The target is endonuclease VII from Caudoviricetes.

Target sequence: MTKLYSDLYRTCMTCGEEKLSTEFYVRNKKTGVRHSSCKECDKVRVKSRHKENPERTKNNDLKRLYGITLDEHTQMYEEQNGVCAICKGEGDGKWKKLCVDHDHETGKVRQLLCRNCNMMLGQVNDNVNLLSEMIKYLKRYQ

Starting binder: QRFLKYSKKQRRYLREFEAFLRRRGGKLTDEDARDFVDFMESLGDNDSYLYSNMEDFYELTFA

Computed backbone of the complex, before any changes:
């Protein structure tokens, strides 16, 4: 027999529901052995772990991405009065909603920007001459 | 490209995870790509946790 009911279905150890085997992450890539808890239960567990230590998780990600600590990020946020360094608007979201801006060539962190200002600056690749030409263009039609 | 059916944001996350796996000797299968995108979406759309989420997913299915 090439397929059995037990090969297609598993019972989740955590929620007790019978589910298709594809609803369980593969635990061992070499053997194809799957986890005993379903994907939904594993996702809930991971989400709960993040809620228990959100500052540690954010601190680690900031250090890996930008080389700054959460304390340094908070200090920048406070120094900017919680607003974008360019447009002075507040960012969106609940998790220190301003983006960390950095010089694309040196990698040096500059200031915190709202998502829109960060994206616009990235699109022009920090090209000041291009920005000046854009200003001239817009003034011609105002 | 391999990830054309994914959104621009999803493709960015997949490229980062593929690089993450390559440094650890792993390869990103199509099943893992779908699972990773679903995993990321279930945890919320928060760029601040990208690398922590990659580590968590890696521990679930690659470690």

All structures and binding effects here are computed, not measured, and may be mistaken.

We begin by changing the binder's glutamate 31 to lysine in helix 2 and phenylalanine 62 to methionine in helix 3. Neither has known contacts, since the starting binder cannot be reliably placed on the target. Is this bad news for binding? Yes, the prediction worsens. Placement stays uncertain, and neither swap can be singled out.

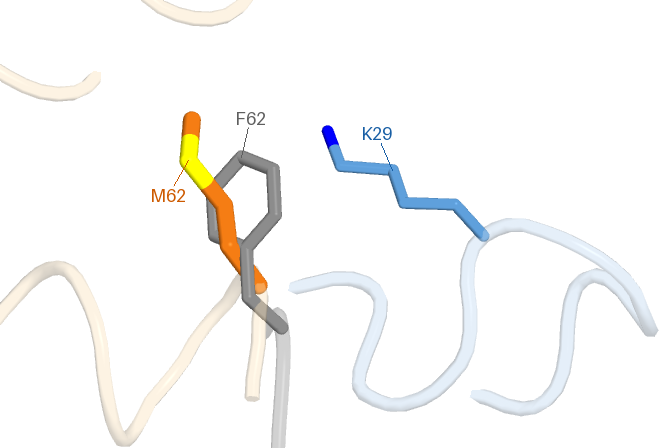
Phenylalanine 62 to methionine near target Lys29, with the old side chain gray, the new one orange and target residues blue. Only one of the repeated predictions is pictured each time, with dashes for its possible hydrogen bonds; the text counts only contacts that most of the models share.

What is the expected outcome of changing the starting binder's glutamate 55 to methionine, in helix 3? Probably unchanged binding. Trading a charge for a greasy chain leaves the placement unsettled.

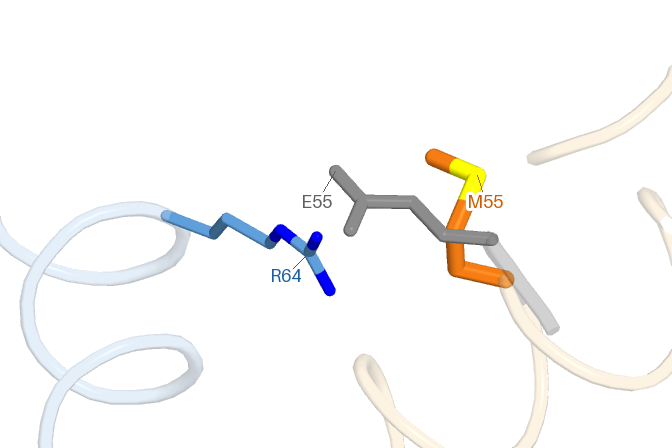
Glutamate 55 to methionine, with target Arg64.

Is phenylalanine 62 to leucine, alone, expected to enhance or reduce affinity? It is expected to reduce it. The aromatic ring may matter, but there are no dependable contacts to say why.

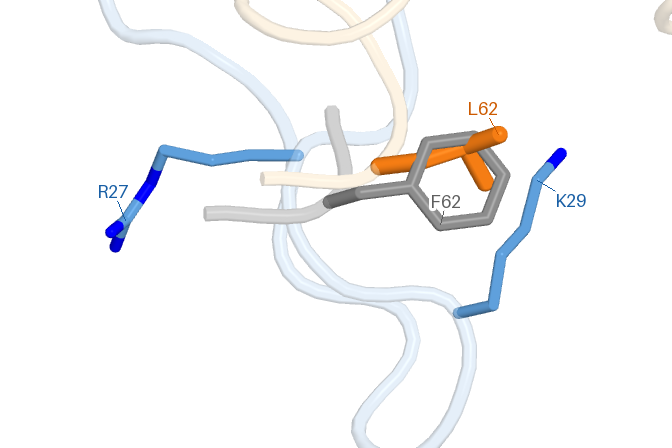
Phenylalanine 62 to leucine, with target Arg27 and Lys29.

Could you tell me whether affinity improves with tyrosine 49 to aspartate, in the binder's loop, plus threonine 61 to arginine, in helix 3? No, predicted affinity drops. The model still cannot position the binder, so the cause is unclear.

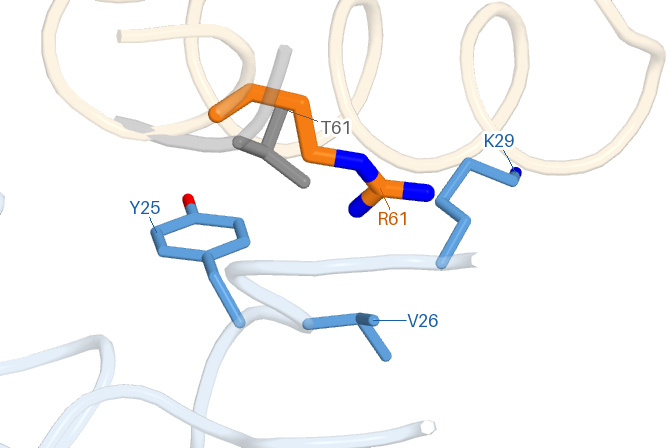
Threonine 61 to arginine, with target Tyr25, Val26 and Lys29.

Do phenylalanine 39 to isoleucine, in helix 2, and glutamate 55 to aspartate improve or worsen binding? They worsen it in the model. Both keep their general character while shrinking, but no trustworthy complex emerges to explain the loss.

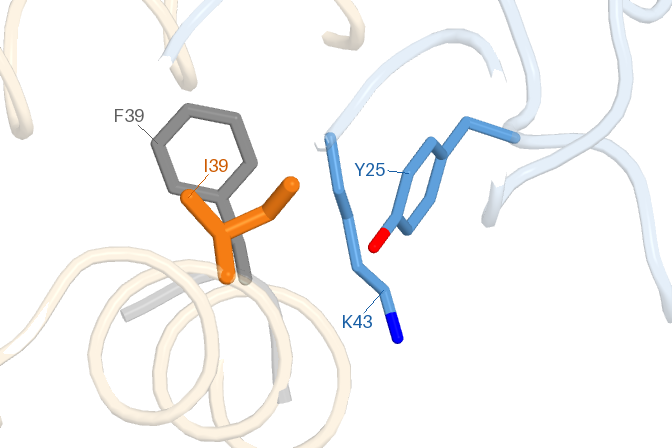
Phenylalanine 39 to isoleucine, with target Tyr25 and Lys43 and the old binder overlaid on the new pose.

May I ask whether phenylalanine 39 to aspartate with tyrosine 49 to leucine is bad news? Yes, binding is predicted to suffer. Both positions lose an aromatic ring, and the geometry remains too uncertain to blame either.

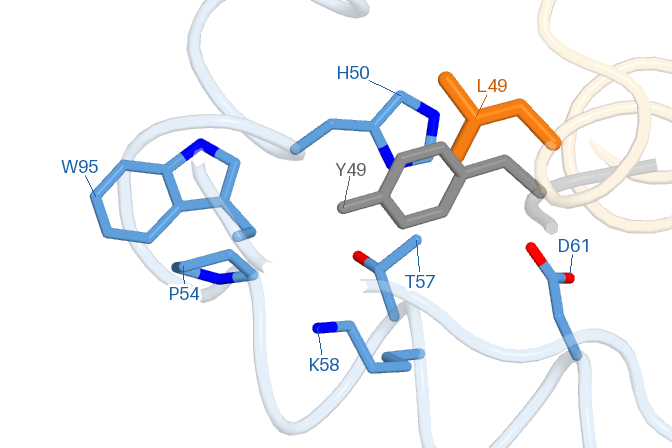
Tyrosine 49 to leucine, with target residues including Thr57, Lys58 and Asp61.

What should we expect from serine 48 to aspartate, in the starting binder's loop? Probably much improved binding. The binder now takes a definite position, with Asp48 forming a salt bridge to target Lys97. Pairing these opposite charges plausibly anchors the loop. This becomes the best design so far, and we build on it.

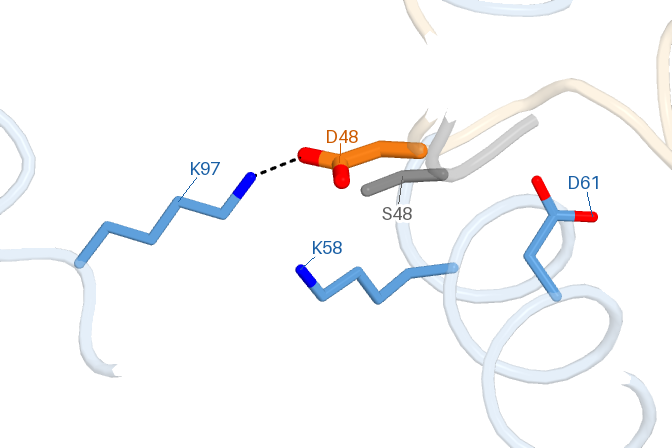
Serine 48 to aspartate, with target Lys58, Asp61 and Lys97.

The next step changes tyrosine 49 to glycine and asparagine 53 to tyrosine. Binder Tyr49 rests against target Thr57 and makes a backbone hydrogen bond to target Asp61, while Asn53, in helix 3, hydrogen-bonds to target His50. Is the pair expected to enhance or reduce affinity? To enhance it greatly, and both swaps are kept.

Gly49 only grazes its old partners, and Tyr53 lies against target His50. Binder Ser52 gains a hydrogen bond to target Asn60, and binder Thr61 a backbone one to target Lys29, though binder Glu31 loses its salt bridge to target Arg34. Glycine may let the loop settle while tyrosine covers more of the histidine, but we cannot divide the credit.

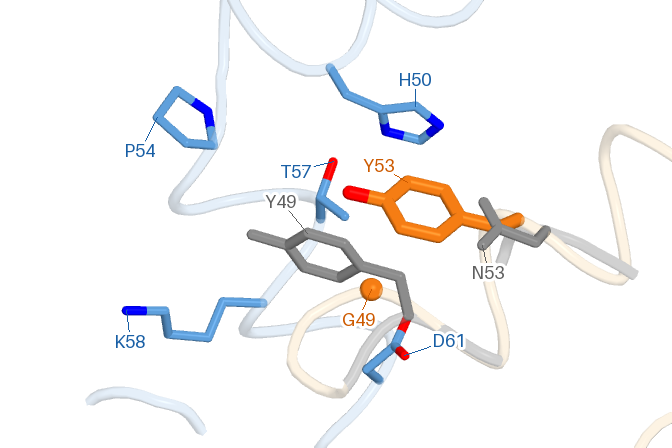
Tyrosine 49 to glycine and asparagine 53 to tyrosine, with target residues including His50, Thr57 and Asp61.

In helix 3, binder Tyr51 leans on target Arg64 and makes a backbone hydrogen bond to target Asp61, and binder Phe57 meets target Tyr25. Would you tell me whether tyrosine 51 to arginine with phenylalanine 57 to leucine improves affinity? No, computed affinity falls sharply, and the binder loses its reliable placement. The new arginine may repel target Arg64, or leucine may be a poorer partner for the target's ring.

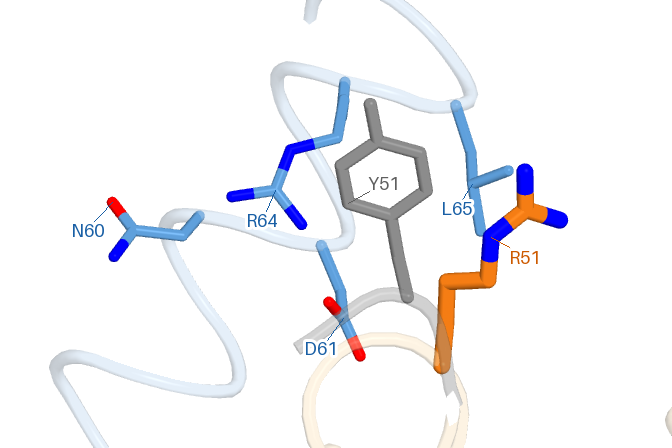
Tyrosine 51 to arginine, with target Asn60, Asp61, Arg64 and Leu65.

Binder Phe39 sits against target Val46. Does phenylalanine 39 to methionine improve or worsen binding? It worsens the prediction greatly, leaving the complex uncertain. In this version of the binder, a flexible chain may not supply the support that the rigid ring does.

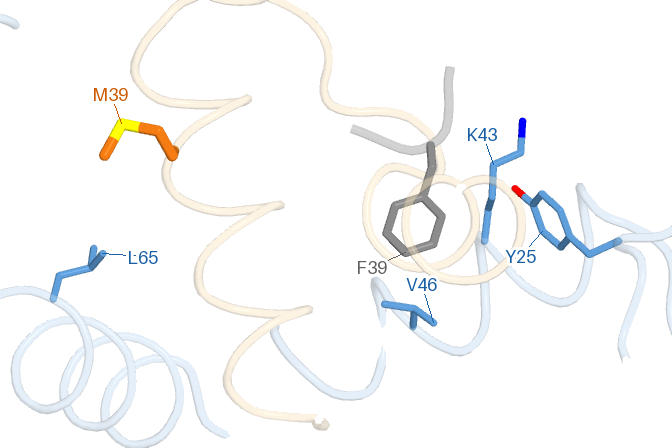
Phenylalanine 39 to methionine, overlaid on the earlier pose, with target Tyr25, Lys43, Val46 and Leu65.

Is phenylalanine 57 to tryptophan, at the contact with target Tyr25, bad news? Yes, predicted binding is far weaker. Tryptophan still meets that tyrosine, but binder Thr61 loses its backbone hydrogen bond to target Lys29. Perhaps the larger ring nudges the end of helix 3 out of place.

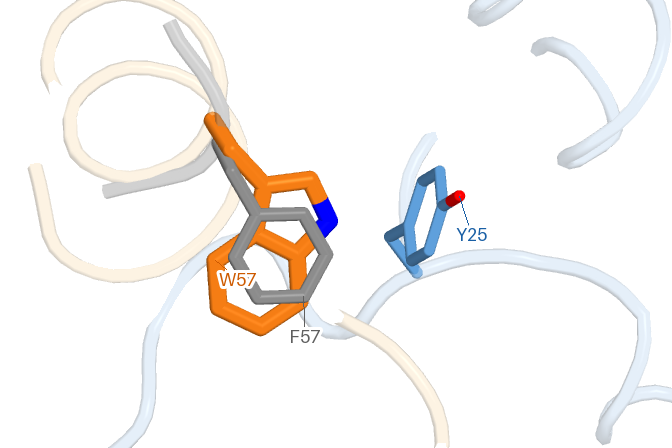
Phenylalanine 57 to tryptophan, with target Tyr25.

Binder Leu43, in helix 2, touches target Val46 and Lys47. What is the expected outcome of leucine 43 to valine? Probably improved binding. Valine keeps those neighbors and also contacts target Lys43, suggesting that a shorter side chain lets the helices fit together more comfortably. We carry this forward as the best design so far.

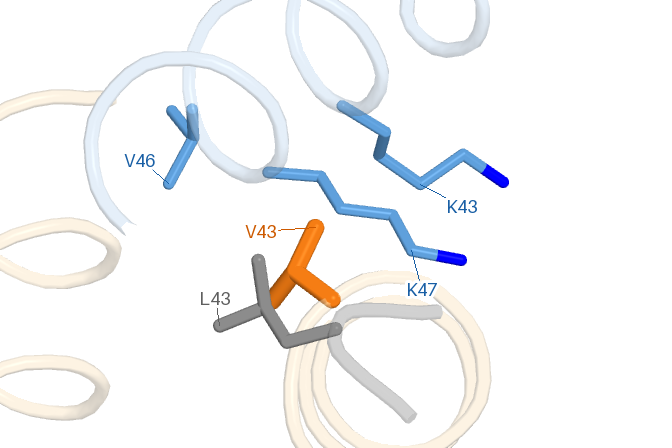
Leucine 43 to valine, with target Lys43, Val46 and Lys47.

Is valine 43 to alanine, at that same patch, expected to enhance or reduce affinity? Neither. Alanine merely brushes target Lys47. Binder Tyr53 gains contact with target Val46, while binder Ser52 loses a hydrogen bond to the backbone of target Thr57. Avoiding bulk here may matter more than adding contacts. Valine stays.

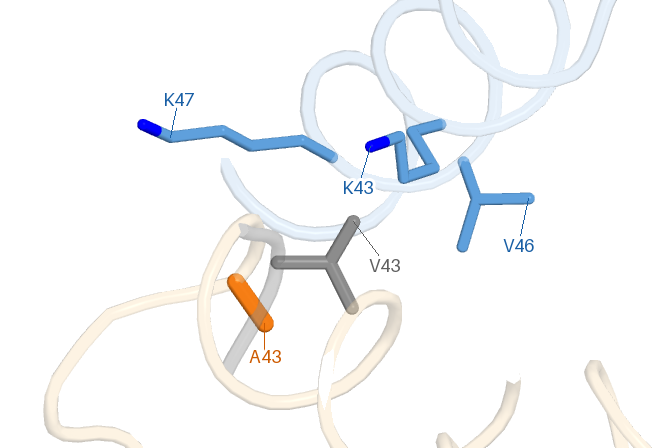
Valine 43 to alanine, with target Lys43, Val46 and Lys47.

Could you say whether valine 43 to phenylalanine at this patch, with phenylalanine 57 to leucine beside target Tyr25, improves affinity? No, modelled affinity drops steeply. Phe43 touches target Val46, Lys47 and His50, and Leu57 still meets target Tyr25. Binder Phe39 and Thr61 gain contact with target Lys43 and Tyr25, respectively. However, hydrogen bonds disappear from binder Glu55 to target Asn60, and from Thr61 to target Lys29 and the Val26 backbone. Crowding at 43 could shift the binder, though the ring lost at 57 could also be responsible.

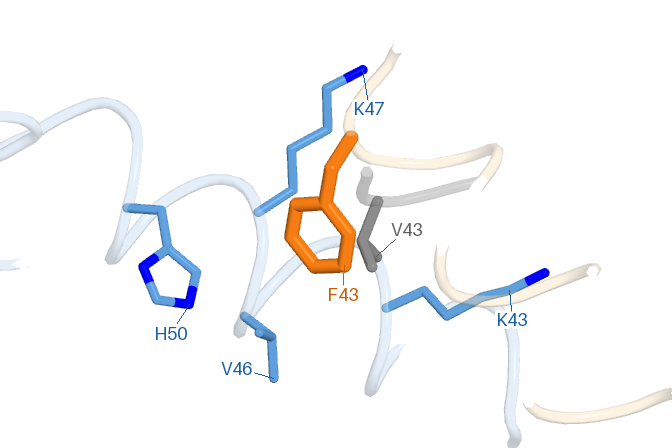
Valine 43 to phenylalanine, with target Lys43, Val46, Lys47 and His50.

In the best design so far, binder Glu31 again forms a salt bridge with target Arg34. Does glutamate 31 to histidine improve or worsen binding? Neither; the prediction looks neutral. Histidine finds no lasting partner, so the bridge seems to contribute little. Glutamate is retained.

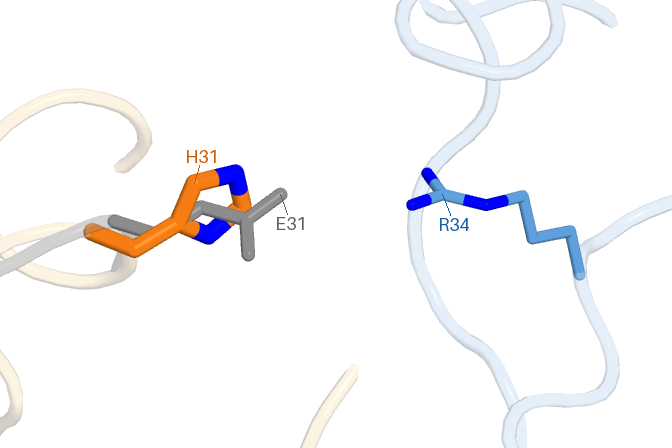
Glutamate 31 to histidine, with target Arg34.

Binder Gly49 lightly contacts target Thr57 and Asp61. May I ask whether glycine 49 to leucine is bad news? Yes, predicted binding deteriorates badly, and the binder can no longer be placed with confidence. The loop may need glycine's freedom to bend or its small size, although it did dock with tyrosine here.

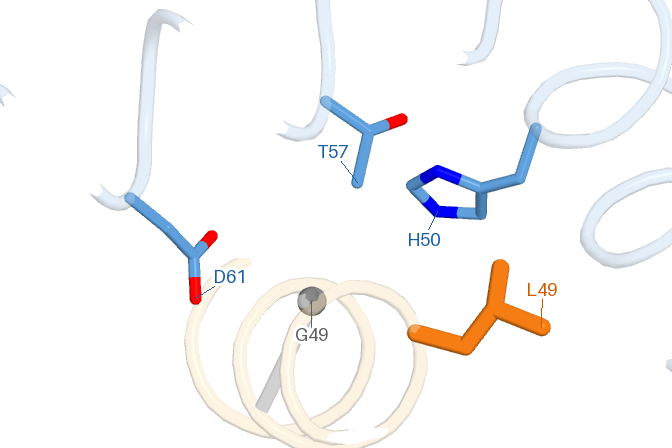
Glycine 49 to leucine, overlaid on the earlier pose, with target His50, Thr57 and Asp61.

Binder Phe39 still rests on target Val46. What do we expect from phenylalanine 39 to methionine, now with valine at binder position 43? Probably unchanged binding. Methionine reaches target Tyr25, Lys43 and Val46, and binder Asp38 and Thr61 gain contact with target Lys43 and Tyr25, respectively. Meanwhile, binder Val43 loses target Lys43 and Val46, and Thr61 loses its bond to the target's Val26 backbone.

The same swap was costly beside Leu43, so the smaller neighbor, a helical turn away, may give methionine room to settle. We keep phenylalanine.

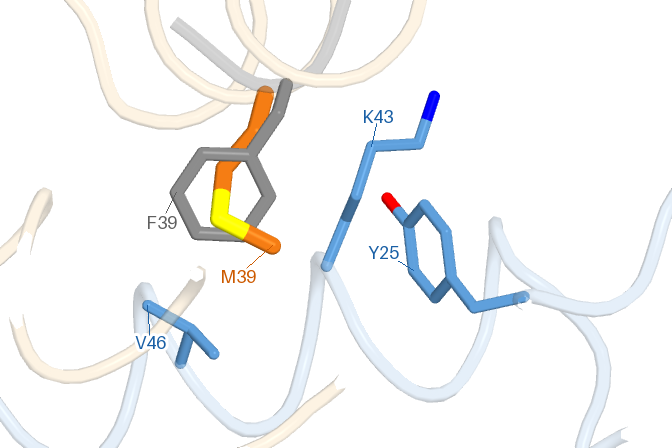
Phenylalanine 39 to methionine, with target Tyr25, Lys43 and Val46.

In helix 3, binder Asp56 touches target Val46, forms a salt bridge with Arg49 and hydrogen-bonds to His50. Binder Thr61 hydrogen-bonds to target Lys29 and the Val26 backbone. Is aspartate 56 to glutamate with threonine 61 to leucine expected to enhance or reduce affinity? To reduce it greatly, with no dependable placement left. Glutamate keeps the charge but may overreach, and leucine lacks a hydroxyl for hydrogen bonding; either could explain the loss.

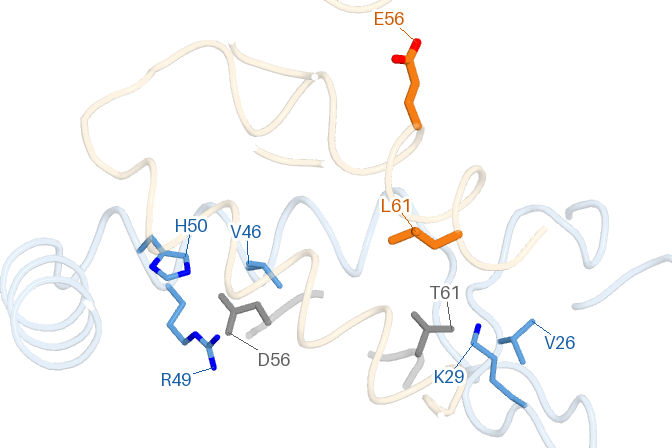
Aspartate 56 to glutamate and threonine 61 to leucine, overlaid on the earlier pose, with target Val26, Lys29, Val46, Arg49 and His50.

The best design overall carries serine 48 to aspartate, tyrosine 49 to glycine, asparagine 53 to tyrosine and leucine 43 to valine. It is predicted to bind far better than the start, with a confidently modelled interface.

Its sequence: QRFLKYSKKQRRYLREFEAFLRRRGGKLTDEDARDFVDFMESVGDNDDGLYSYMEDFYELTFA

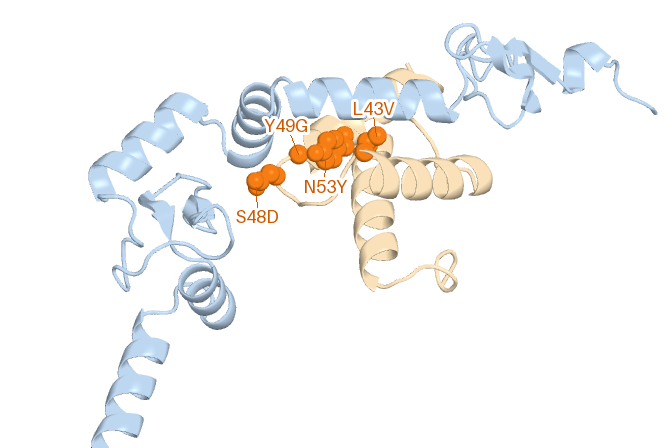
The final complex, with the target pale blue, the binder pale orange and the changed side chains as orange spheres.

So what does this target want? The predictions favor acidic binder residues facing its positive charges, most clearly Asp48 opposite target Lys97. Binder Asp32, Asp35, Asp38, Glu55 and Asp56 likewise pair with target Lys29, Lys39, Lys43, Arg64 and Arg49, respectively, though their individual worth is unestablished and the bridge from Glu31 appears dispensable.

The predictions also favor glycine at binder position 49, valine or alanine at 43, and phenylalanine at 39, where methionine is tolerated alongside Val43. Along helix 3, they favor keeping Tyr51 against target Arg64, Tyr53 against target His50 and Phe57 against target Tyr25, with the small polar Ser52 and Thr61 supplying hydrogen bonds.

They discourage leucine at 49 and tryptophan at 57. Less certainly, because these came in paired swaps, they also discourage a large ring at 43, a positive charge at 51, a longer acid at 56, and leucine at 57 or 61.